A helical methionine, met at once by the binder's framework, CDR2 and CDR3, marks this site on an RNA polymerase alpha subunit C-terminal domain-containing protein from Bacteroidota. The binder is a nanobody, numbered sequentially along its chain. All structures and binding outcomes here are computed predictions, and none has been measured experimentally.

Target sequence: MIMNKQAQTHPIATLETTVEFREACRKHGFETFEELLEIQSEDLTGKYCFSMHNLMEFVEIARKLGLEDEIKEGDWW

Starting nanobody: EVQLVESGGGLVQPGGSLRLSCAASGRTESIIIMGWFRQAPGQEREFVALIDTRTGDKDYSDSAKGRFTISRDNAKNTVYLQMNSLKPEDTGVYFCAALAYDGGWIAYWGQGTQVTVSS

The predicted pose of the binder on its target:
């Protein structure tokens, strides 16, 4: 019962993503989508060097999972 | 509240060229990224080209590099995709996309324009 609640954590390896997105995540050691959600969105493209395509995919995945409200706003984009 | 309208699709011979246009309207000041994706029947939608509306930085898929050029007319909130040396495998519906930030990230998609490359 409680084990099935792992749907609240989403291993990136189990998601439908591009190879490009998975490689961006692997480069920085991100294993779950929730780890990305904890990073300010501006830092994904800045500090973590996600491409524009990676950022768009991140937003789309969050929307599909119903997690778009969990995306952290950067201090100033 | 951003609307995207594509135009410029059509039928063209292999080796030919087309120029796609995408006009944005509405709250266009919120748009950070614009660009193009395409989808062939039975395939997943794939990235083609994106442009950062603030910096002008451009990003291309491997299949687009060297043949396609994305550009933007800042005054008209319009992005273009100049497609040269077209191949049958470029056939598909081309969608304009925009990523906007307005209290949250929102992706917008156009209705698509058909590009057919055939003899």
């Amino acid at each position: 019962m409680i084990m099935n609640k792992q749907a609240q954590t989403h291993p990136i390896a189990t998601l439908e993503t591009t190879v490009e997105f998975r490689e961006a995540c692997r480069k920085h050691g991100f294993e779950t989508f929730e780890e990305l959600l904890e990073i300010q969105s501006e830092d994904l493209t800045g500090k973590y060097c996600f491409s524009m395509h990676n950022l768009m995919e991140f937003v789309e995945i969050a929307r599909k999972l119903g997690l778009e409200d969990e995306i952290k706003e950067g201090d100033w984009w | 509240e951003v609307q995207l309208v594509e135009s410029g699709g059509g039928l063209v011979q292999p080796g030919g060229s087309l120029r796609l246009s995408c006009a944005a309207s509405g709250r266009t000041e919120s748009i950070i990224i614009m660009g193009w994706f395409r989808q062939a029947p039975g395939q997943e939608r794939e990235f083609v080209a994106l442009i950062d509306t603030r910096t002008g930085d451009k990003d291309y898929s491997d299949s687009a590099k060297g043949r396609f050029t994305i550009s933007r007319d800042n005054a008209k909130n319009t992005v273009y995709l100049q497609m040269n040396s077209l191949k049958p495998e470029d056939t598909g519906v081309y969608f304009c996309a925009a990523l906007a930030y307005d209290g949250g990230w929102i992706a917008y998609w156009g209705q698509g324009t058909q590009v057919t490359v055939s003899s």

That methionine is target Met56, initially contacted by binder Phe37, Leu50 and Leu99. Nearby, binder Ile33 and Leu50 rest on target Met52, and binder Phe37, Phe47 and Leu50 on target His53. Binder Ile32 meets target Trp77, while in CDR3 Tyr101 hydrogen-bonds to target Glu73 and Trp105 lies against target Ser41, Val59 and Ile71. The starting design is the first lead.

For E29Y, G104I and W105Y together, predicted binding stays about level. In CDR3, Tyr105 keeps the tryptophan's packing partners and adds hydrogen bonds to target Ser41, Trp76 and the Gly74 backbone. Ile104 only grazes target Asp69, and CDR1 position 29 has no stable contact before or after. The added bonds bring no evident net benefit, and the changes are dropped.

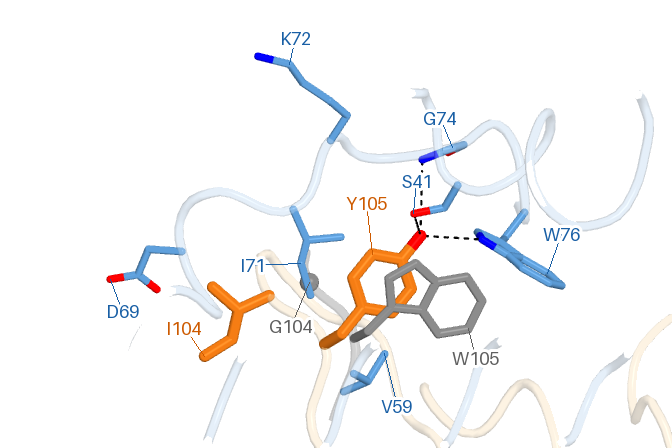
W105Y and G104I near target Ser41, Asp69, Gly74 and Trp76, with old side chains gray, new ones orange and target residues blue. Throughout, dashed lines are the polar contacts of just the one model drawn; the text counts only contacts that most of the models share.

With L50F in place, the binder is predicted to underperform the current lead. Leucine at this CDR2 position spans target Met52, His53 and Met56, whereas phenylalanine loses Met52. A flat, rigid ring may suit this surface less well than an aliphatic chain.

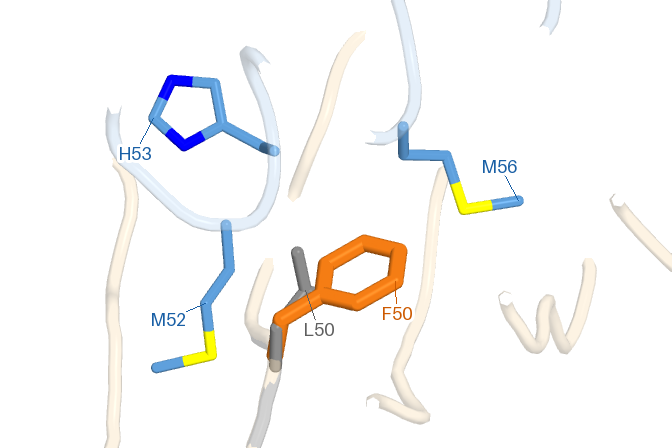
L50F beside target Met52, His53 and Met56.

The L50V and R54W variant is expected to be less able to bind. The shorter Val50 keeps target Met52 and His53 but no longer reaches Met56, and CDR2 position 54 makes no lasting contact as either residue. Lost reach is a plausible cause, although the two changes are not separated.

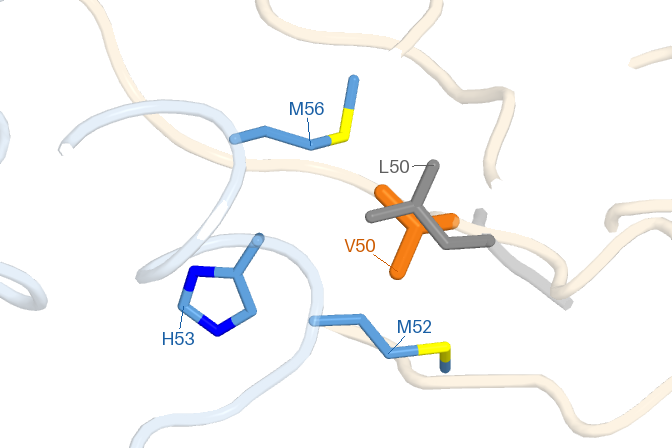
L50V beside target Met52, His53 and Met56.

Against the target, the D57N, G104R and I106W variant is modelled to perform better than the current lead, and replaces it. In CDR3, where Gly104 had no stable partner, Arg104 forms salt bridges with target Glu68 and Asp69. Trp106 gains packing on target Arg63, while Asn57 in CDR2 brushes target Met52 as the aspartate did. Framework Arg45 also pairs with target Glu60. A positive charge suits the acidic patch, but no single change can be credited.

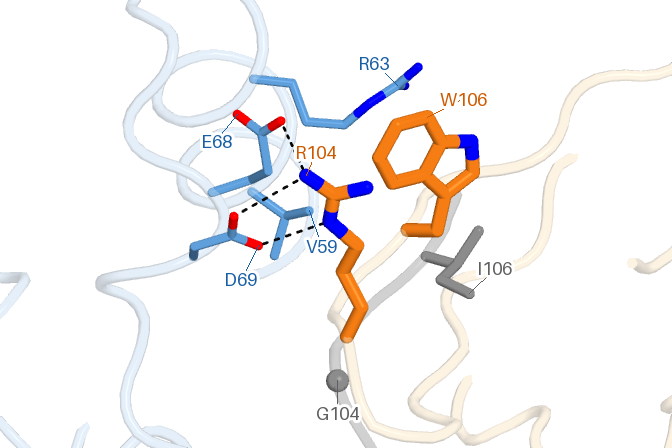
G104R and I106W with target Val59, Arg63, Glu68 and Asp69.

For E29L, N57Y and A107K, predicted binding falls sharply. Lys107 in CDR3 replaces a barely engaged alanine, packs on target Met56 and forms a salt bridge with Glu60, while binder Arg45 loses its own bridge to that glutamate. Leu29 gives up a faint contact with target Trp77, and Tyr57 only skims Met52. The lysine may merely exchange one ion pair for another, though any of the changes could cause the decline.

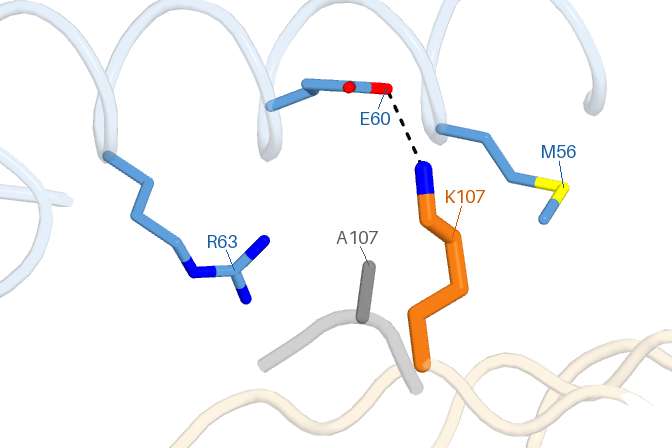
A107K with target Met56, Glu60 and Arg63.

With D59F in place, the binder appears in prediction to fall far short of the current lead. Both side chains at this CDR2 position pack on target Met52, so the ring finds no new partner. Farther away, binder Arg104 loses its salt bridge to target Glu68, and binder Trp105 its hydrogen bond to the Lys72 backbone.

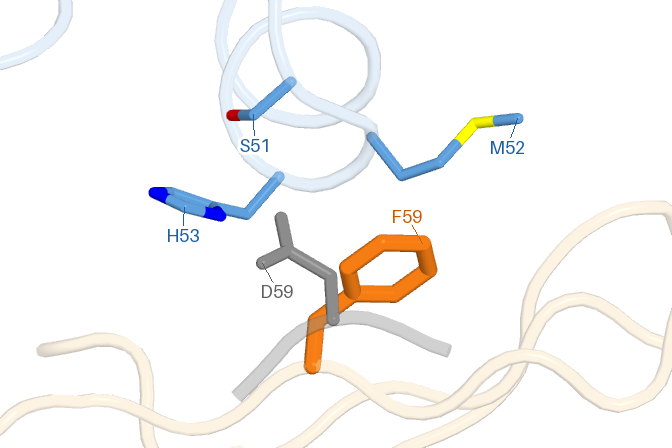
D59F near target Ser51, Met52 and His53.

The R54H variant is expected to leave the binder much less able to bind. In the current lead, Arg54 lies against target Trp76, whereas histidine meets Trp77 instead. The bond from binder Trp105 to the target Lys72 backbone is again lost. These modest differences do not readily explain so large an effect.

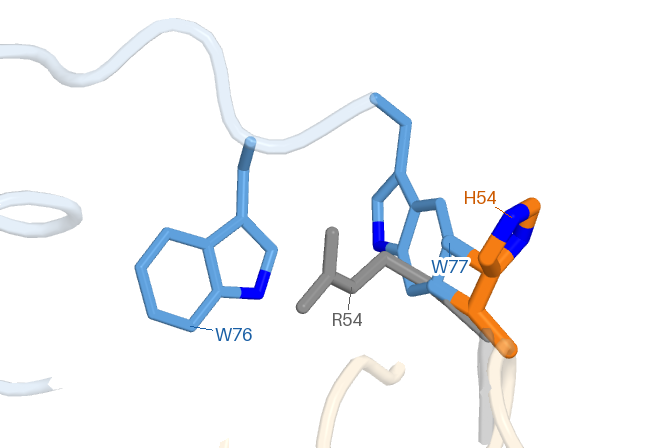
R54H beside target Trp76 and Trp77.

The D59P variant is computed to perform far worse than the current lead. Proline gives up the aspartate's contact with target Met52, and binder Trp105 again releases the Lys72 backbone. Lacking an amide hydrogen, proline may also disturb the strand on which it sits.

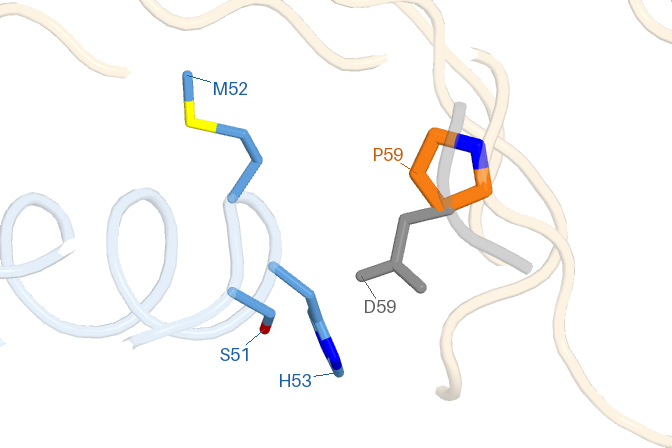
D59P near target Ser51, Met52 and His53.

For D52L, predicted binding drops steeply. Binder Asp52 in CDR2 packs on target Met52, and leucine might seem a natural partner for methionine. The variant cannot be placed reliably on the target, however, so there are no new contacts to interpret. The aspartate may help to shape its own loop.

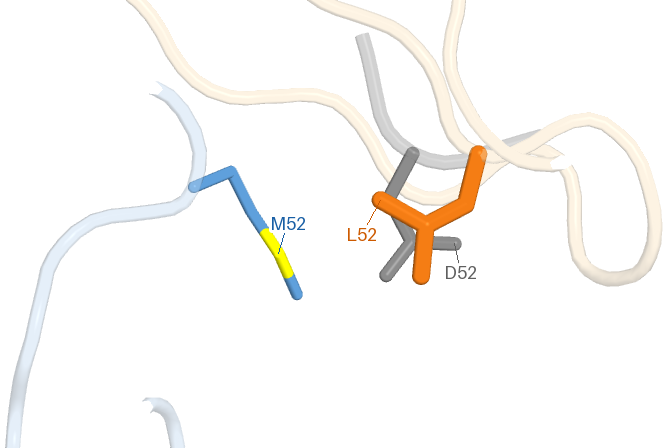
D52L beside target Met52.

With L50I in place, the binder is predicted roughly to match the current lead, which is retained. Of leucine's partners, isoleucine keeps only target His53, and the pose shifts. Binder Ile32 and Arg54 leave target Trp76, while framework Glu44 and Arg45 form salt bridges with target Arg22 and Glu57, respectively. These may offset the lost packing.

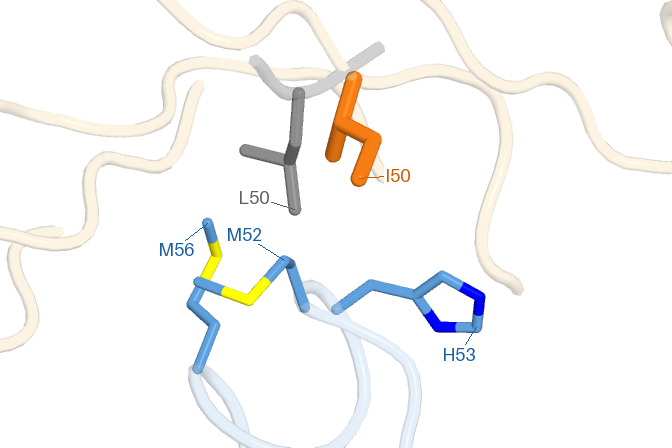
L50I beside target Met52, His53 and Met56.

The D59K and A97W variant is expected to be far less able to bind. Lys59 keeps target Met52 and reaches Trp77, and Trp97 at the base of CDR3 presses on Met56, which alanine scarcely touched. The pose shifts, taking binder Ile33 off target Met52 and breaking the bridge from binder Arg45 to Glu60. Added bulk or reversed charge could be responsible.

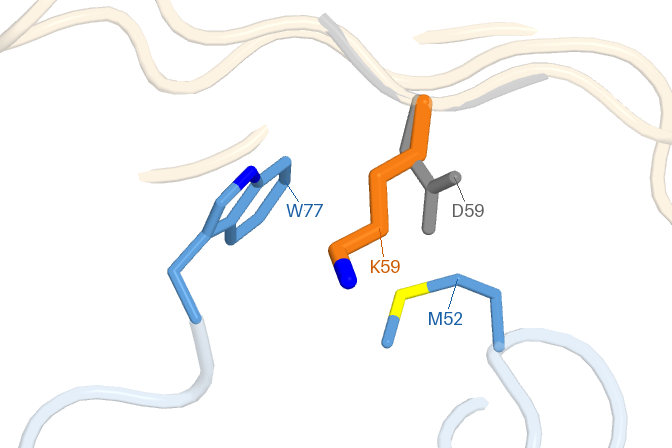
D59K with target Met52 and Trp77, the old binder laid onto the new pose.

Against the target, the D59A variant is modelled to perform worse than the current lead. Alanine retains only a faint contact with target Met52, and binder Arg45 loses its bridge to Glu60. Since aromatic, cyclic and small replacements all fare worse, the size or polarity of Asp59 probably matters, although its contacts do not show how.

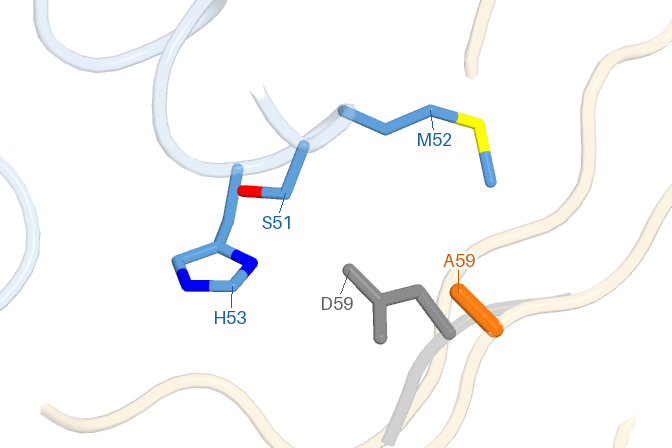
D59A near target Ser51, Met52 and His53.

For L99W, predicted binding goes down markedly. Tryptophan at this CDR3 position keeps leucine's contacts with target Leu55, Met56 and Val59 and extends to Met52 and Trp76. Meanwhile binder Phe37 loses Met56, Arg45 loses Glu60 and Arg54 loses Trp76. The large ring appears to gain its contacts at the expense of the surrounding interface.

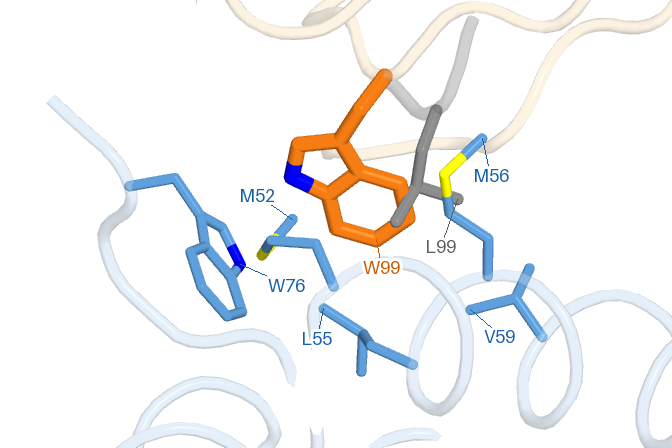
L99W among target Met52, Leu55, Met56, Val59 and Trp76.

With E29F and A107I in place, the binder is predicted to outbind the current lead, and both changes are carried forward. Ile107 packs on target Met56, Val59 and Glu60, where alanine made only glancing contacts. Phe29, like the glutamate, merely brushes target Trp77, and binder Arg54 gains a hydrogen bond to the Trp76 backbone. Fuller nonpolar coverage of the helix is the likeliest explanation, though A107I is not tested alone.

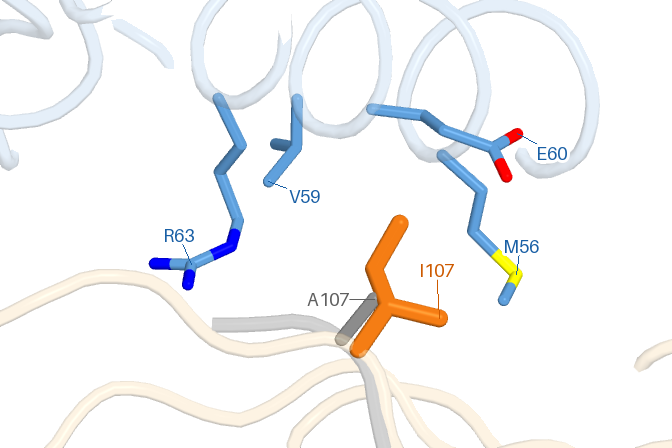
A107I with target Met56, Val59, Glu60 and Arg63.

The R54N variant is expected to bind about as well as the current lead, and is not adopted. Asparagine loses both the packing on target Trp76 and the hydrogen bond to its backbone. Those contacts therefore seem dispensable in this lead, which cautions against blaming their absence for the histidine result.

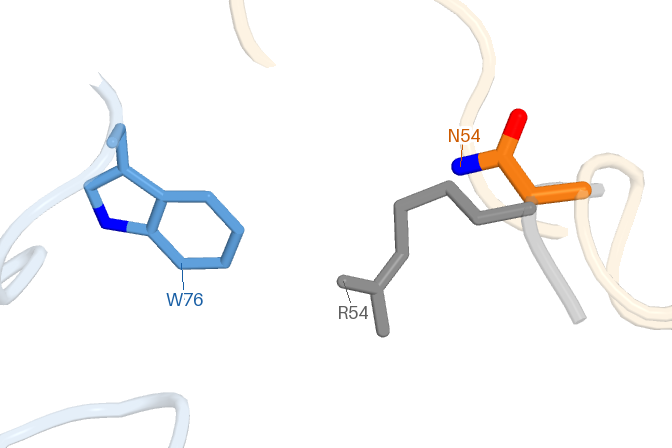
R54N beside target Trp76.

The W106T variant is computed to perform far better than the current lead, and takes its place. Threonine gives up the tryptophan's packing on target Arg63 and has no stable contact of its own. Elsewhere, binder Ser30 gains packing on target Trp77, Ile33 on Met56 and Asp52 on Met52, while binder Trp105 loses packing on Ser41. Removing the bulky ring may let the nanobody settle more closely onto the site.

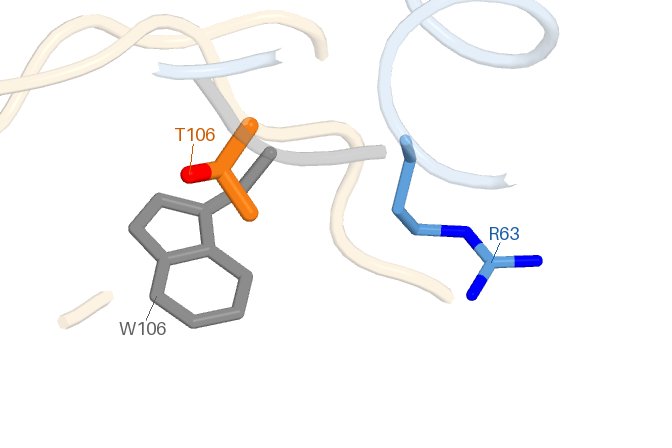
W106T beside target Arg63.

This variant is the best design overall. It differs from the start by E29F, D57N, G104R, I106T and A107I, and is predicted to bind far better, through a confidently modelled interface.

Final nanobody: EVQLVESGGGLVQPGGSLRLSCAASGRTFSIIIMGWFRQAPGQEREFVALIDTRTGNKDYSDSAKGRFTISRDNAKNTVYLQMNSLKPEDTGVYFCAALAYDGRWTIYWGQGTQVTVSS

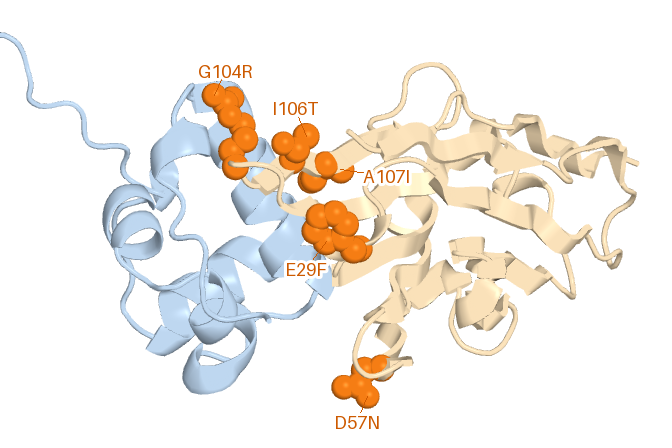
The whole final complex, with the target pale blue, the binder pale orange and side chains that differ from the start as orange spheres.

The predictions favor a binder that covers target Met52, His53, Leu55, Met56 and Val59 with medium-sized aliphatic side chains, namely Ile33, Leu50, Leu99 and Ile107, supported by framework Phe37 and Phe47. At the margins, the favored design sets Arg104 against target Glu68 and Asp69, Tyr101 against Glu73, and Ser30 and Ile32 against the terminal tryptophans. Binder position 105 carries an aromatic hydrogen-bond donor near target Ser41, Val59 and Ile71.

The predictions also favor keeping binder Asp52 and Asp59 and placing a small residue such as threonine at 106. They disfavor larger rings at binder positions 50, 99 and 106, and histidine at 54. On this target, a side chain that adds contacts of its own is best judged by whether its neighbors keep theirs.